Our target is a gamma-interferon-inducible lysosomal thiol reductase from Petrosaviidae, a family of flowering plants; the sequence shown may be one domain of it. The partner is a minibinder of 64 residues.

Target sequence: MASSRFFVFSFLLLFASTSAIESSKVSVAVYYESLCPYCSNFIVNYLAKIFDAGLIDIVDLKMIPYGNAKIKPNGTISCQHGPNECLLNTIEACAISVWPELLEFQYAEQTDSLQPPHKYVPWVVVNGQPLYEDYENVQSYICKAYEGEPSKACEELPLITTPEAKANQEHRVSRAKMIMAPVQQADKHDF

Starting binder sequence: MDELFEELFDLAKKIMKYYDGKVPKEEVKKDFEKIKKKHKFNDQQMKLLLIVYILHFFSQNKKK

Co-folded model of the target and the binder:
């Protein structure tokens, strides 16, 4: 018969083993601008799912509102979709952190120093690797990059999007159309 | 309507008032921390929810 001391040691080893599995969080950086419909659609309908799935705890998320903005020769920022985009980017910067006097230029520097340079927005980077046109699958990239204990959200996540899953996602995007502006296809072109 | 949704709406309005110079940033921070503590969110969850909310309700292209 196993002694009570052997049982206690077995439990302690099991707990230590599970607690000793340490992994860095997956770095996810989203470079975007507030009036890009593709950015809003990605953030609201795809990125927000990491909150619902409980994946936010394994992610180090950085939201960088700047996008395709430019610094003019007079030192001011010109936003691709006009001054209201600059206003919203700034409000989101305040929501992200304490109001630093230089935050807008820090986001400009982070965006403009990207290697490789971003080709469009949203520009999604997971552990330093750009997702390019596959950015809507960000949850799969998070799950593949994470080396810690498997999340339940990742256990059912297919590596290849099924036609049904794509249809359901397209259906939600269609219903969200009442809330979001029509997508401007030409706005995917880089300047 | 969800109590959280109303709280985030009020917080977004207060951020706009802060940007307009009508409230100090400490009032915004106080409300942020209150919601975070009440709902047991961490900073990343709060920030993501706020951005999602702002984009969902304030950044829509509206017809003229």
């Amino acid at each position: 018969m196993a002694s009570s001391r052997f049982f206690v040691f077995s439990f302690l080893l099991l707990f230590a083993s599970t607690s000793a599995i340490e992994s860095s969080k997956v770095s996810v950086a989203v470079y975007y601008e507030s009036l890009c419909p593709y950015c809003s659609n990605f953030i609201v309908n795809y990125l927000a799912k990491i909150f619902d799935a409980g994946l936010i705890d394994i992610v180090d998320l950085k939201m960088i509102p700047y996008g395709n903005a430019k610094i003019k020769p007079n030192g001011t920022i010109s936003c691709q979709h006009g001054p209201n985009e600059c206003l919203l980017n700034t409000i989101e910067a305040c929501a992200i952190s304490v109001w630093p006097e230089l935050l807008e230029f820090q986001y400009a520097e982070q965006t403009d120093s990207l290697q490789p340079p971003h080709k469009y927005v949203p520009w999604v980077v997971v552990n330093g690797q750009p997702l390019y046109e596959d950015y809507e699958n960000v949850q799969s990239y998070i799950c593949k990059a994470y080396e810690g204990e498997p999340s339940k959200a990742c256990e059912e996540l297919p590596l290849i999007t099924t036609p049904e899953a794509k249809a359901n996602q397209e259906h939600r995007v269609s219903r969200a159309k009442m809330i979001m502006a029509p997508v401007q296809q030409a706005d995917k072109h880089d300047f | 309507m969800d109590e959280l949704f109303e709280e985030l709406f009020d917080l977004a309005k207060k951020i706009m008032k802060y940007y307009d110079g009508k409230v100090p940033k400490e009032e915004v921070k106080k409300d942020f921390e209150k919601i975070k503590k009440k709902h047991k969110f961490n900073d990343q969850q709060m920030k993501l929810l706020l951005i999602v909310y702002i984009l969902h309700f304030f950044s829509q292209n509206k017809k003229k």

Both the complexes and the binding outcomes in this talk are computed from models, and nothing here has been measured.

The site on the target is mostly greasy. Helix residues such as L47, F51, L88, I91 and I96 supply much of the surface, and strand residues V59, L61 and M63 add to it. Polar features sit among them: D57, E92, E101 and some exposed backbone.

The binder is built from three helices. Helix 1 lays I15 on I91, C94 and A95, while Y19 meets T90. Helix 2 places K25 against W99. Helix 3 does most of the work: L48, L50, I51, V52 and L55 cover nonpolar surface, and the side chain of Q44 hydrogen-bonds to the backbone of I56, V59 and L61. Just before helix 3, F41 rests on F51.

Each design below starts from the running best at that moment. Guess before you read on.

## Design 1: Q45E + L49I

Both changes are on helix 3. In the starting design, Q45 touches F51 and I56, and L49 touches F51. One change adds a negative charge; the other only reshapes a greasy side chain.

This design is predicted to bind about as well as the start, which remains the running best. The binder settles differently in the model, with E45 against L88 and I49 against L88 and I91. Since the whole arrangement moves, the contacts don't tell us what either change does alone.

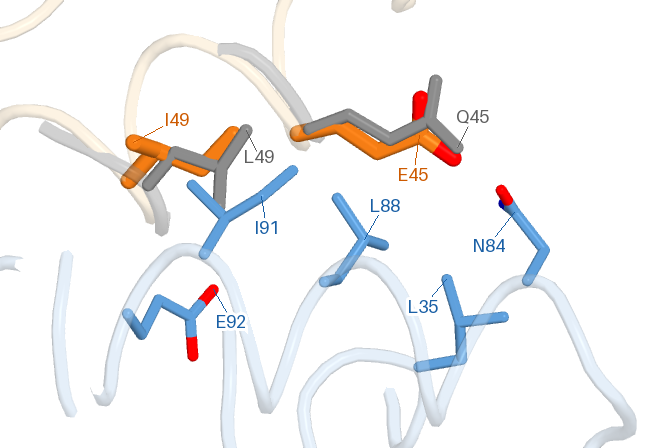
Q45E and L49I near L88, I91 and E92 of the target, with the old side chains in gray, the new ones in orange and the target's residues in blue. In every panel, a dashed line is a polar contact in that particular model; the text counts only contacts that most of the models share.

## Design 2: M16Y + I54T

M16, on helix 1, lies against I91. I54, on helix 3, lies against E92. The first change brings in a bulky aromatic ring, and the second swaps a greasy side chain for a smaller, polar one.

Together they are expected to hurt, so the starting design is kept. The model no longer places this binder reliably, leaving no new contacts to read. Perhaps the larger ring fits poorly beside I91, but the two changes came together and the blame can't be assigned.

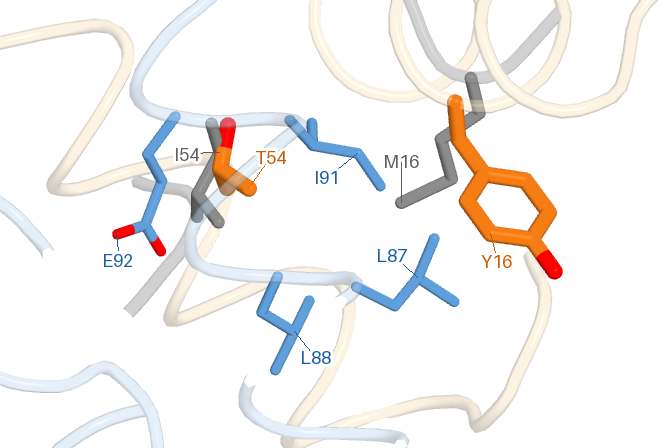
M16Y and I54T, with L87, L88, I91 and E92 of the target.

## Design 3: I15L + L50I + K64Q

I15 on helix 1 sits on I91, C94 and A95, and L50 on helix 3 sits on A95. K64, at the very end of the chain, has no steady contact. Two changes exchange one greasy side chain for another of the same size, and the third removes a charge.

Predicted binding is about the same, and the start stays the running best. L15 holds I91 and A95 only loosely, with a light touch on W99. I50 keeps A95, Y19 picks up I91, and Q64 still touches nothing steadily. A likely reading is that this patch asks for nonpolar bulk more than for one exact shape.

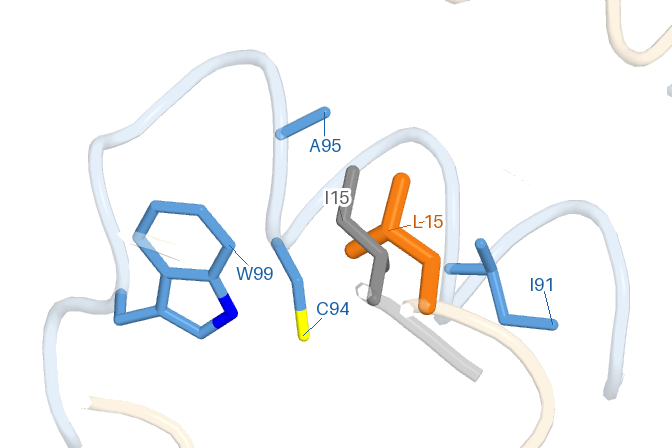
I15L beside I91, C94, A95 and W99 of the target.

## Design 4: Y19W + Q44E

Y19 on helix 1 packs against T90. Q44, at the start of helix 3, contacts I56 and hydrogen-bonds through its side chain to the backbone of I56, V59 and L61. The changes are a larger aromatic ring and a negative charge in place of a neutral amide.

This one is predicted to bind far worse, and the start carries on. No trustworthy placement comes out of the model. Glutamate cannot offer the hydrogens that glutamine's amide can, which may cost it some backbone bonds, but the tryptophan could be at fault too.

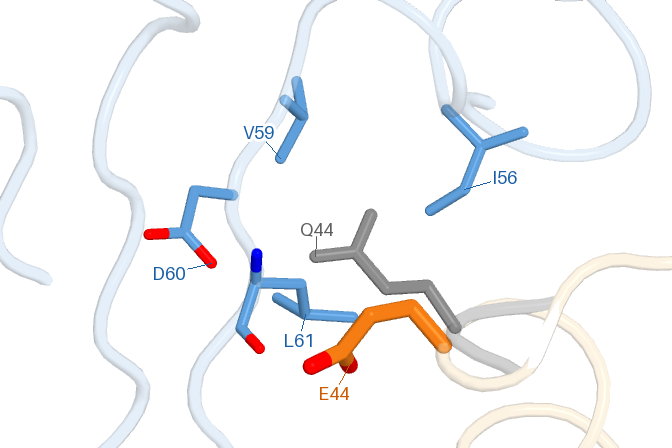
Q44E laid onto the earlier design's pose, near I56, V59, D60 and L61 of the target.

## Design 5: K13E + Y19V + K47Q

K13, on helix 1, has no steady contact. Y19 is against T90 again. K47, on helix 3, contacts I96 and hydrogen-bonds to its backbone. So one charge is reversed, one ring shrinks to a small greasy side chain, and one charge becomes a neutral amide.

The trio is predicted to bind better, and it becomes the running best. Yet the listed contacts hardly move: V19 still meets T90, Q47 still holds I96 in both ways, and E13 is still free. The contacts do not explain the gain, and no single change can claim it.

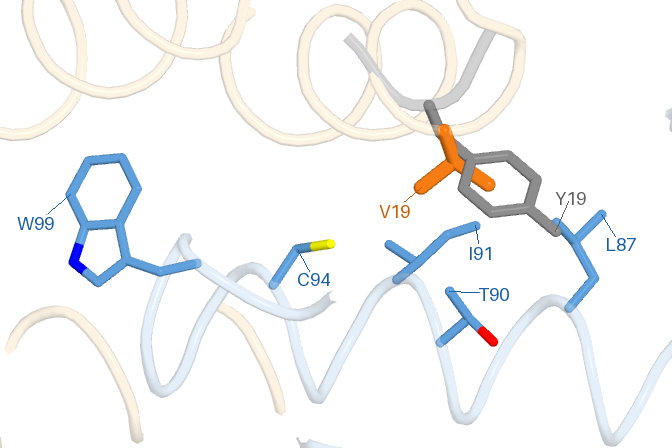
Y19V near L87, T90, I91, C94 and W99 of the target.

## Design 6: Q44L + L50E + S59N

All three changes fall on helix 3. Q44 holds I56 and the backbone of V59 and L61, L50 covers A95, and S59 only grazes S40. The amide becomes greasy, the leucine becomes charged, and the serine becomes a larger polar residue.

It is predicted to bind far worse, so the running best stands. The binder has no dependable position in the model. Leucine's side chain cannot hydrogen-bond to the backbone, and glutamate puts a charge where L50 met a nonpolar surface; either could plausibly do the damage.

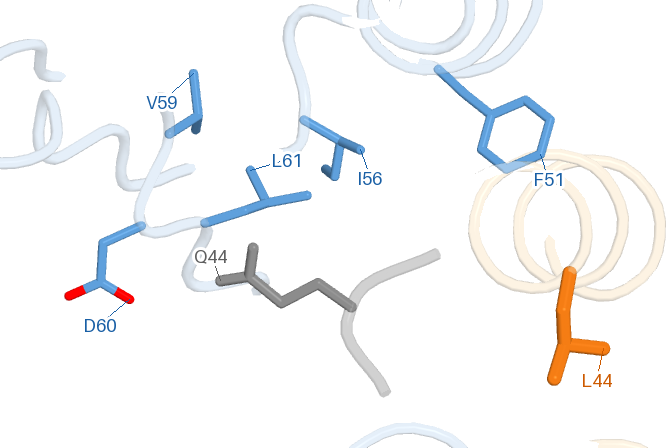
Q44L laid onto the earlier design's pose, near F51, I56, V59, D60 and L61 of the target.

## Design 7: F5E + Q45K + L49D

F5, near the start of helix 1, makes no steady contact. On helix 3, Q45 lies on F51 and I56, while L49 only brushes F51. All three positions receive a charge.

The prediction is roughly level, and the running best does not change. K45 now lightly touches F51 and D52, D49 touches nothing steadily, and neither does E5. I15 also lets go of A95. Charge seems to be bearable at these three positions, probably because they lean little on the target.

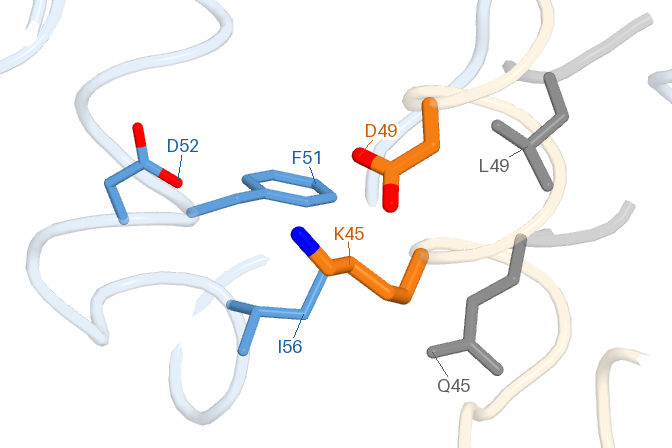
Q45K and L49D near F51, D52 and I56 of the target.

## Design 8: F32R + L50R + K62A

F32, on helix 2, lightly touches A95, and L50, on helix 3, packs on the same alanine. K62, near the end of helix 3, just reaches L35. Two greasy residues become positively charged, and one lysine is cut back to alanine.

This is expected to hurt badly, and the running best is retained. Again the modelled binder has no reliable seat. Two arginines brought toward a small nonpolar residue are the natural suspects, though K62A came along with them.

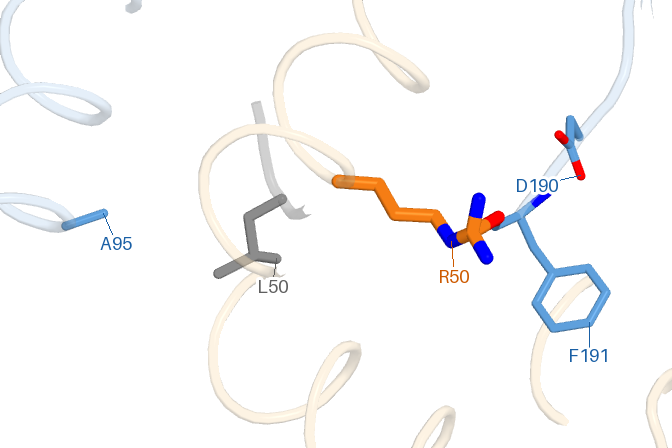
L50R, with A95, D190 and F191 of the target.

## Design 9: I15R + I51N + Q60I

I15 covers I91, C94 and A95 from helix 1. I51 sits on M63, E92 and I96 from helix 3. Q60, further along that helix, has no steady contact. Two greasy side chains become charged or polar, and one polar side chain becomes greasy.

Predicted binding is far worse, and the running best goes on unchanged. The model gives no confident contacts to compare. Losing nonpolar cover at two central positions is the likeliest cause, but the bundle cannot say which loss matters more.

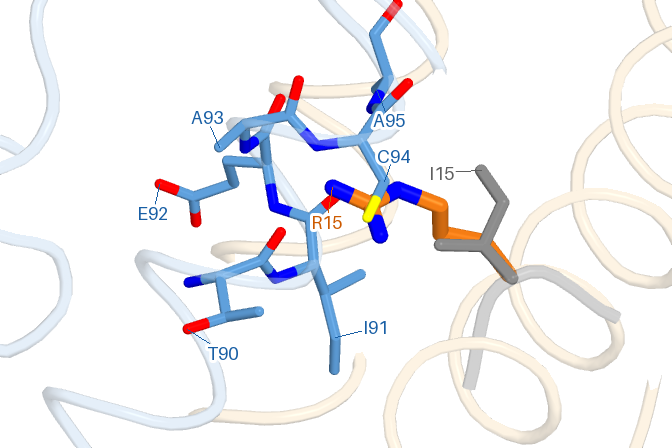
I15R laid onto the earlier design's pose, near T90, I91, C94 and A95 of the target.

## Design 10: Q45K + S59K + K62V

Helix 3 once more. Q45 touches F51 and I56, S59 grazes S40, and K62 grazes L35. Two positions gain a positive charge, and one gives it up for a greasy side chain.

The design is predicted to bind better and takes over as the running best. K45 keeps F51 and I56 and adds a salt bridge with D57. K59 hydrogen-bonds to S40 and rests on L88, and V62 covers N84, L87 and L88. The binder shifts a little, and L55 loses S40. Opposite charges at D57 and new nonpolar cover at V62 both fit the gain, which the three changes share.

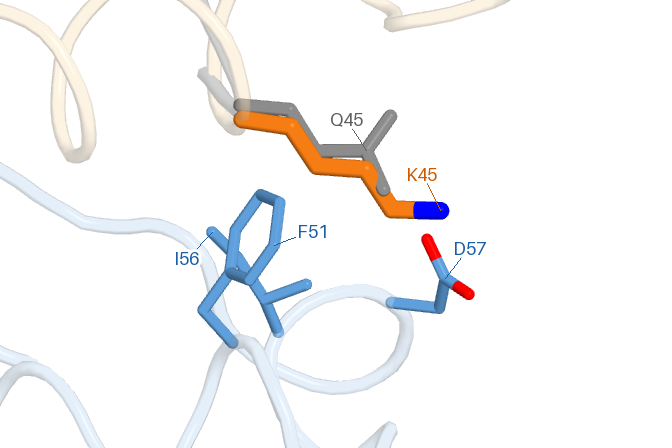
Q45K near F51, I56 and D57 of the target.

## Design 11: Y18T + K45F + Q60N

Y18, on helix 1, lies against C94. K45 has F51, I56 and its salt bridge with D57. Q60 has no steady contact. An aromatic ring is removed in one place, another replaces a charge, and an amide gets shorter.

It is predicted to bind about equally well, so the running best holds. F45 keeps F51 and I56 but gives up the salt bridge, and T18 and N60 touch nothing steadily. After a small shift, L48 reaches F51 while F41 leaves it. Greasy contact from F45 may make up for the missing charge pair.

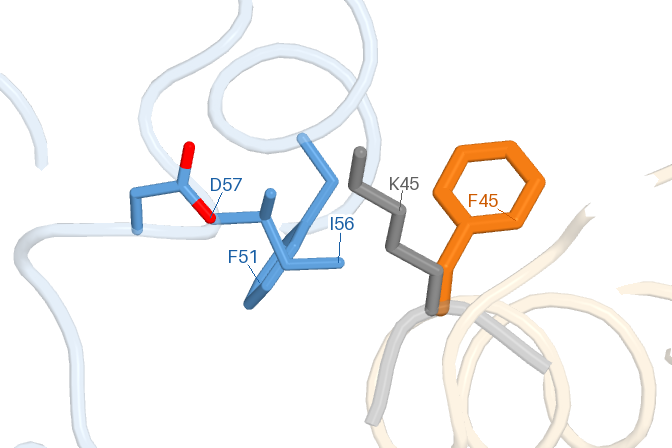
K45F near F51, I56 and D57 of the target.

## Design 12: F5H + F41N + Y53F

F5 now packs on I179, and F41, in the loop before helix 3, packs on F51. Y53, on helix 3, has no steady contact. Two aromatic side chains turn more polar, and a tyrosine loses its hydroxyl.

This design is predicted to bind far worse, and the running best survives. H5, N41 and F53 all lack steady contacts. The binder shifts: M16 leaves I91 and V19 leaves T90, while Y18 trades C94 for I91, F32 gains A95 and Q47 gains M63. Losing the nonpolar anchor on F51 may matter, but F5H is a suspect as well.

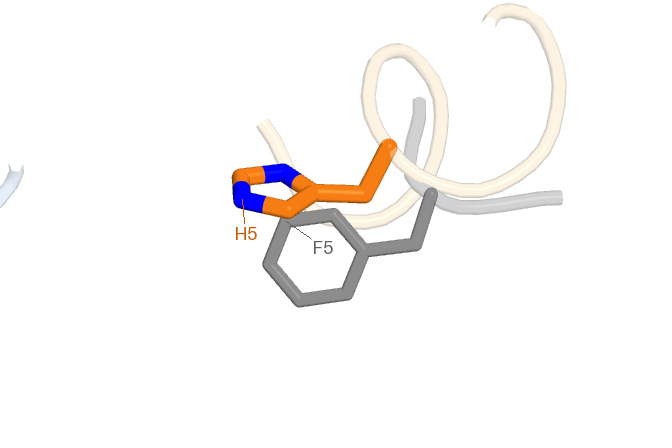
F5H, with the old binder laid onto the new pose and no target residue close enough to draw.

## Design 13: F5E + K63L

F5 rests on I179, and K63, near the end of helix 3, barely reaches N84. One change puts a negative charge on helix 1; the other replaces a positive charge with a greasy side chain.

The pair is predicted to bind better, giving us a new running best. E5 still contacts I179, and L63 now packs on L35 and N84. The added nonpolar contact with L35 is a sensible reason, though F5E may contribute.

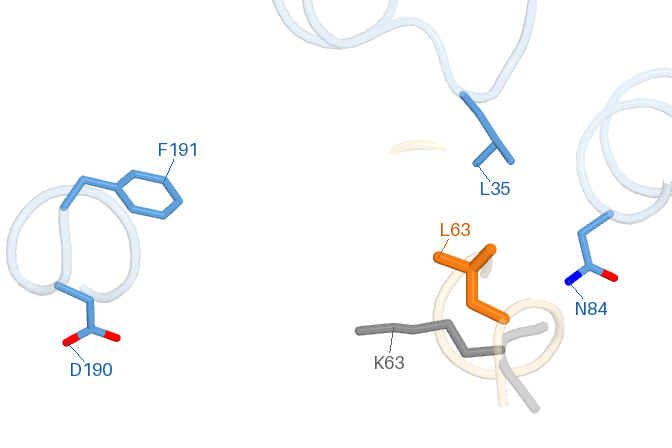
K63L near L35, N84, D190 and F191 of the target.

## Design 14: D20E + L48F

D20, at the end of helix 1, is free of steady contacts. L48, on helix 3, packs on L47, I50 and L61. The acid gets longer, and the leucine becomes a bigger, aromatic side chain.

No real difference is predicted, and the running best remains. F48 spreads over I43, L47, A48, F51, L61 and M63. V19 gains I91, and K59 gains a bond to the backbone of S34. Meanwhile, F41 loses F51 and Q44 loses D60. The gains and losses may simply offset each other.

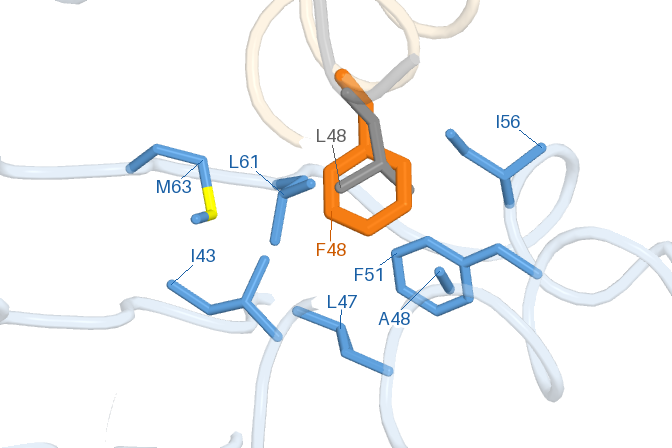
L48F near I43, L47, A48, F51, L61 and M63 of the target.

## Design 15: D2P + M16Q + V52A

D2, in the loop at the start of the chain, contacts nothing steadily. M16 sits on I91, and V52, on helix 3, sits on V44 and M180. The changes bring in a proline, a polar amide and a smaller greasy side chain.

Predicted binding is about unchanged, so the running best is not replaced. Q16 stays on I91, and P2 remains free. A52 has only faint contact with I43, V44 and A48, as expected of a shorter side chain. L48 gains A48 and L55 gains S40, which may compensate.

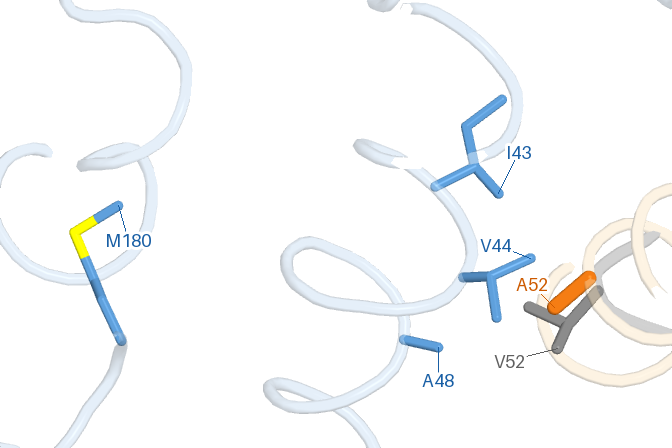
V52A near I43, V44, A48 and M180 of the target.

## Where it ends

The overall best is the design from F5E + K63L, which also carries K13E + Y19V + K47Q and Q45K + S59K + K62V. It is predicted to bind far better than the start.

Final binder sequence: MDELEEELFDLAEKIMKYVDGKVPKEEVKKDFEKIKKKHKFNDQKMQLLLIVYILHFFKQNVLK

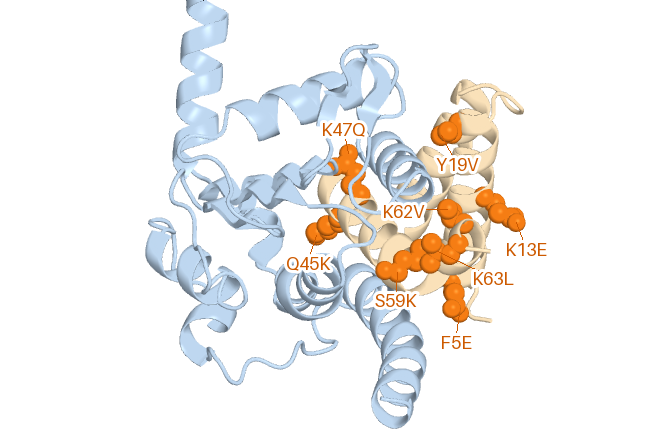
The whole final complex, with the target in pale blue, the binder in pale orange and the side chains that differ from the start as orange spheres.

## What this target wants

The predictions favor a greasy core on the binder. Positions 15 and 50 face I91, C94 and A95, and position 51 faces M63, E92 and I96. Leucine and isoleucine are both tolerated at 15 and 50. Every design that puts a charge at either one is predicted far worse, always with other changes alongside.

Position 44 is best left as glutamine, which reaches the backbone around I56, V59 and L61. Glutamate and leucine both appear only in designs that fall far behind, though never alone.

The rim is more forgiving. Position 45 accepts several side chains, and lysine there can pair with D57. Near the end of helix 3, valine at 62 and leucine at 63 suit the nonpolar surface around L35, L87 and L88, while lysine at 59 can reach S40. Valine at 19 belongs to a favored set; tryptophan there belongs to a poor one.

What to avoid, then, is charge against A95 and I91, and probably the loss of F41's ring beside F51. Treat tyrosine at 16 with caution too, since glutamine is tolerated there.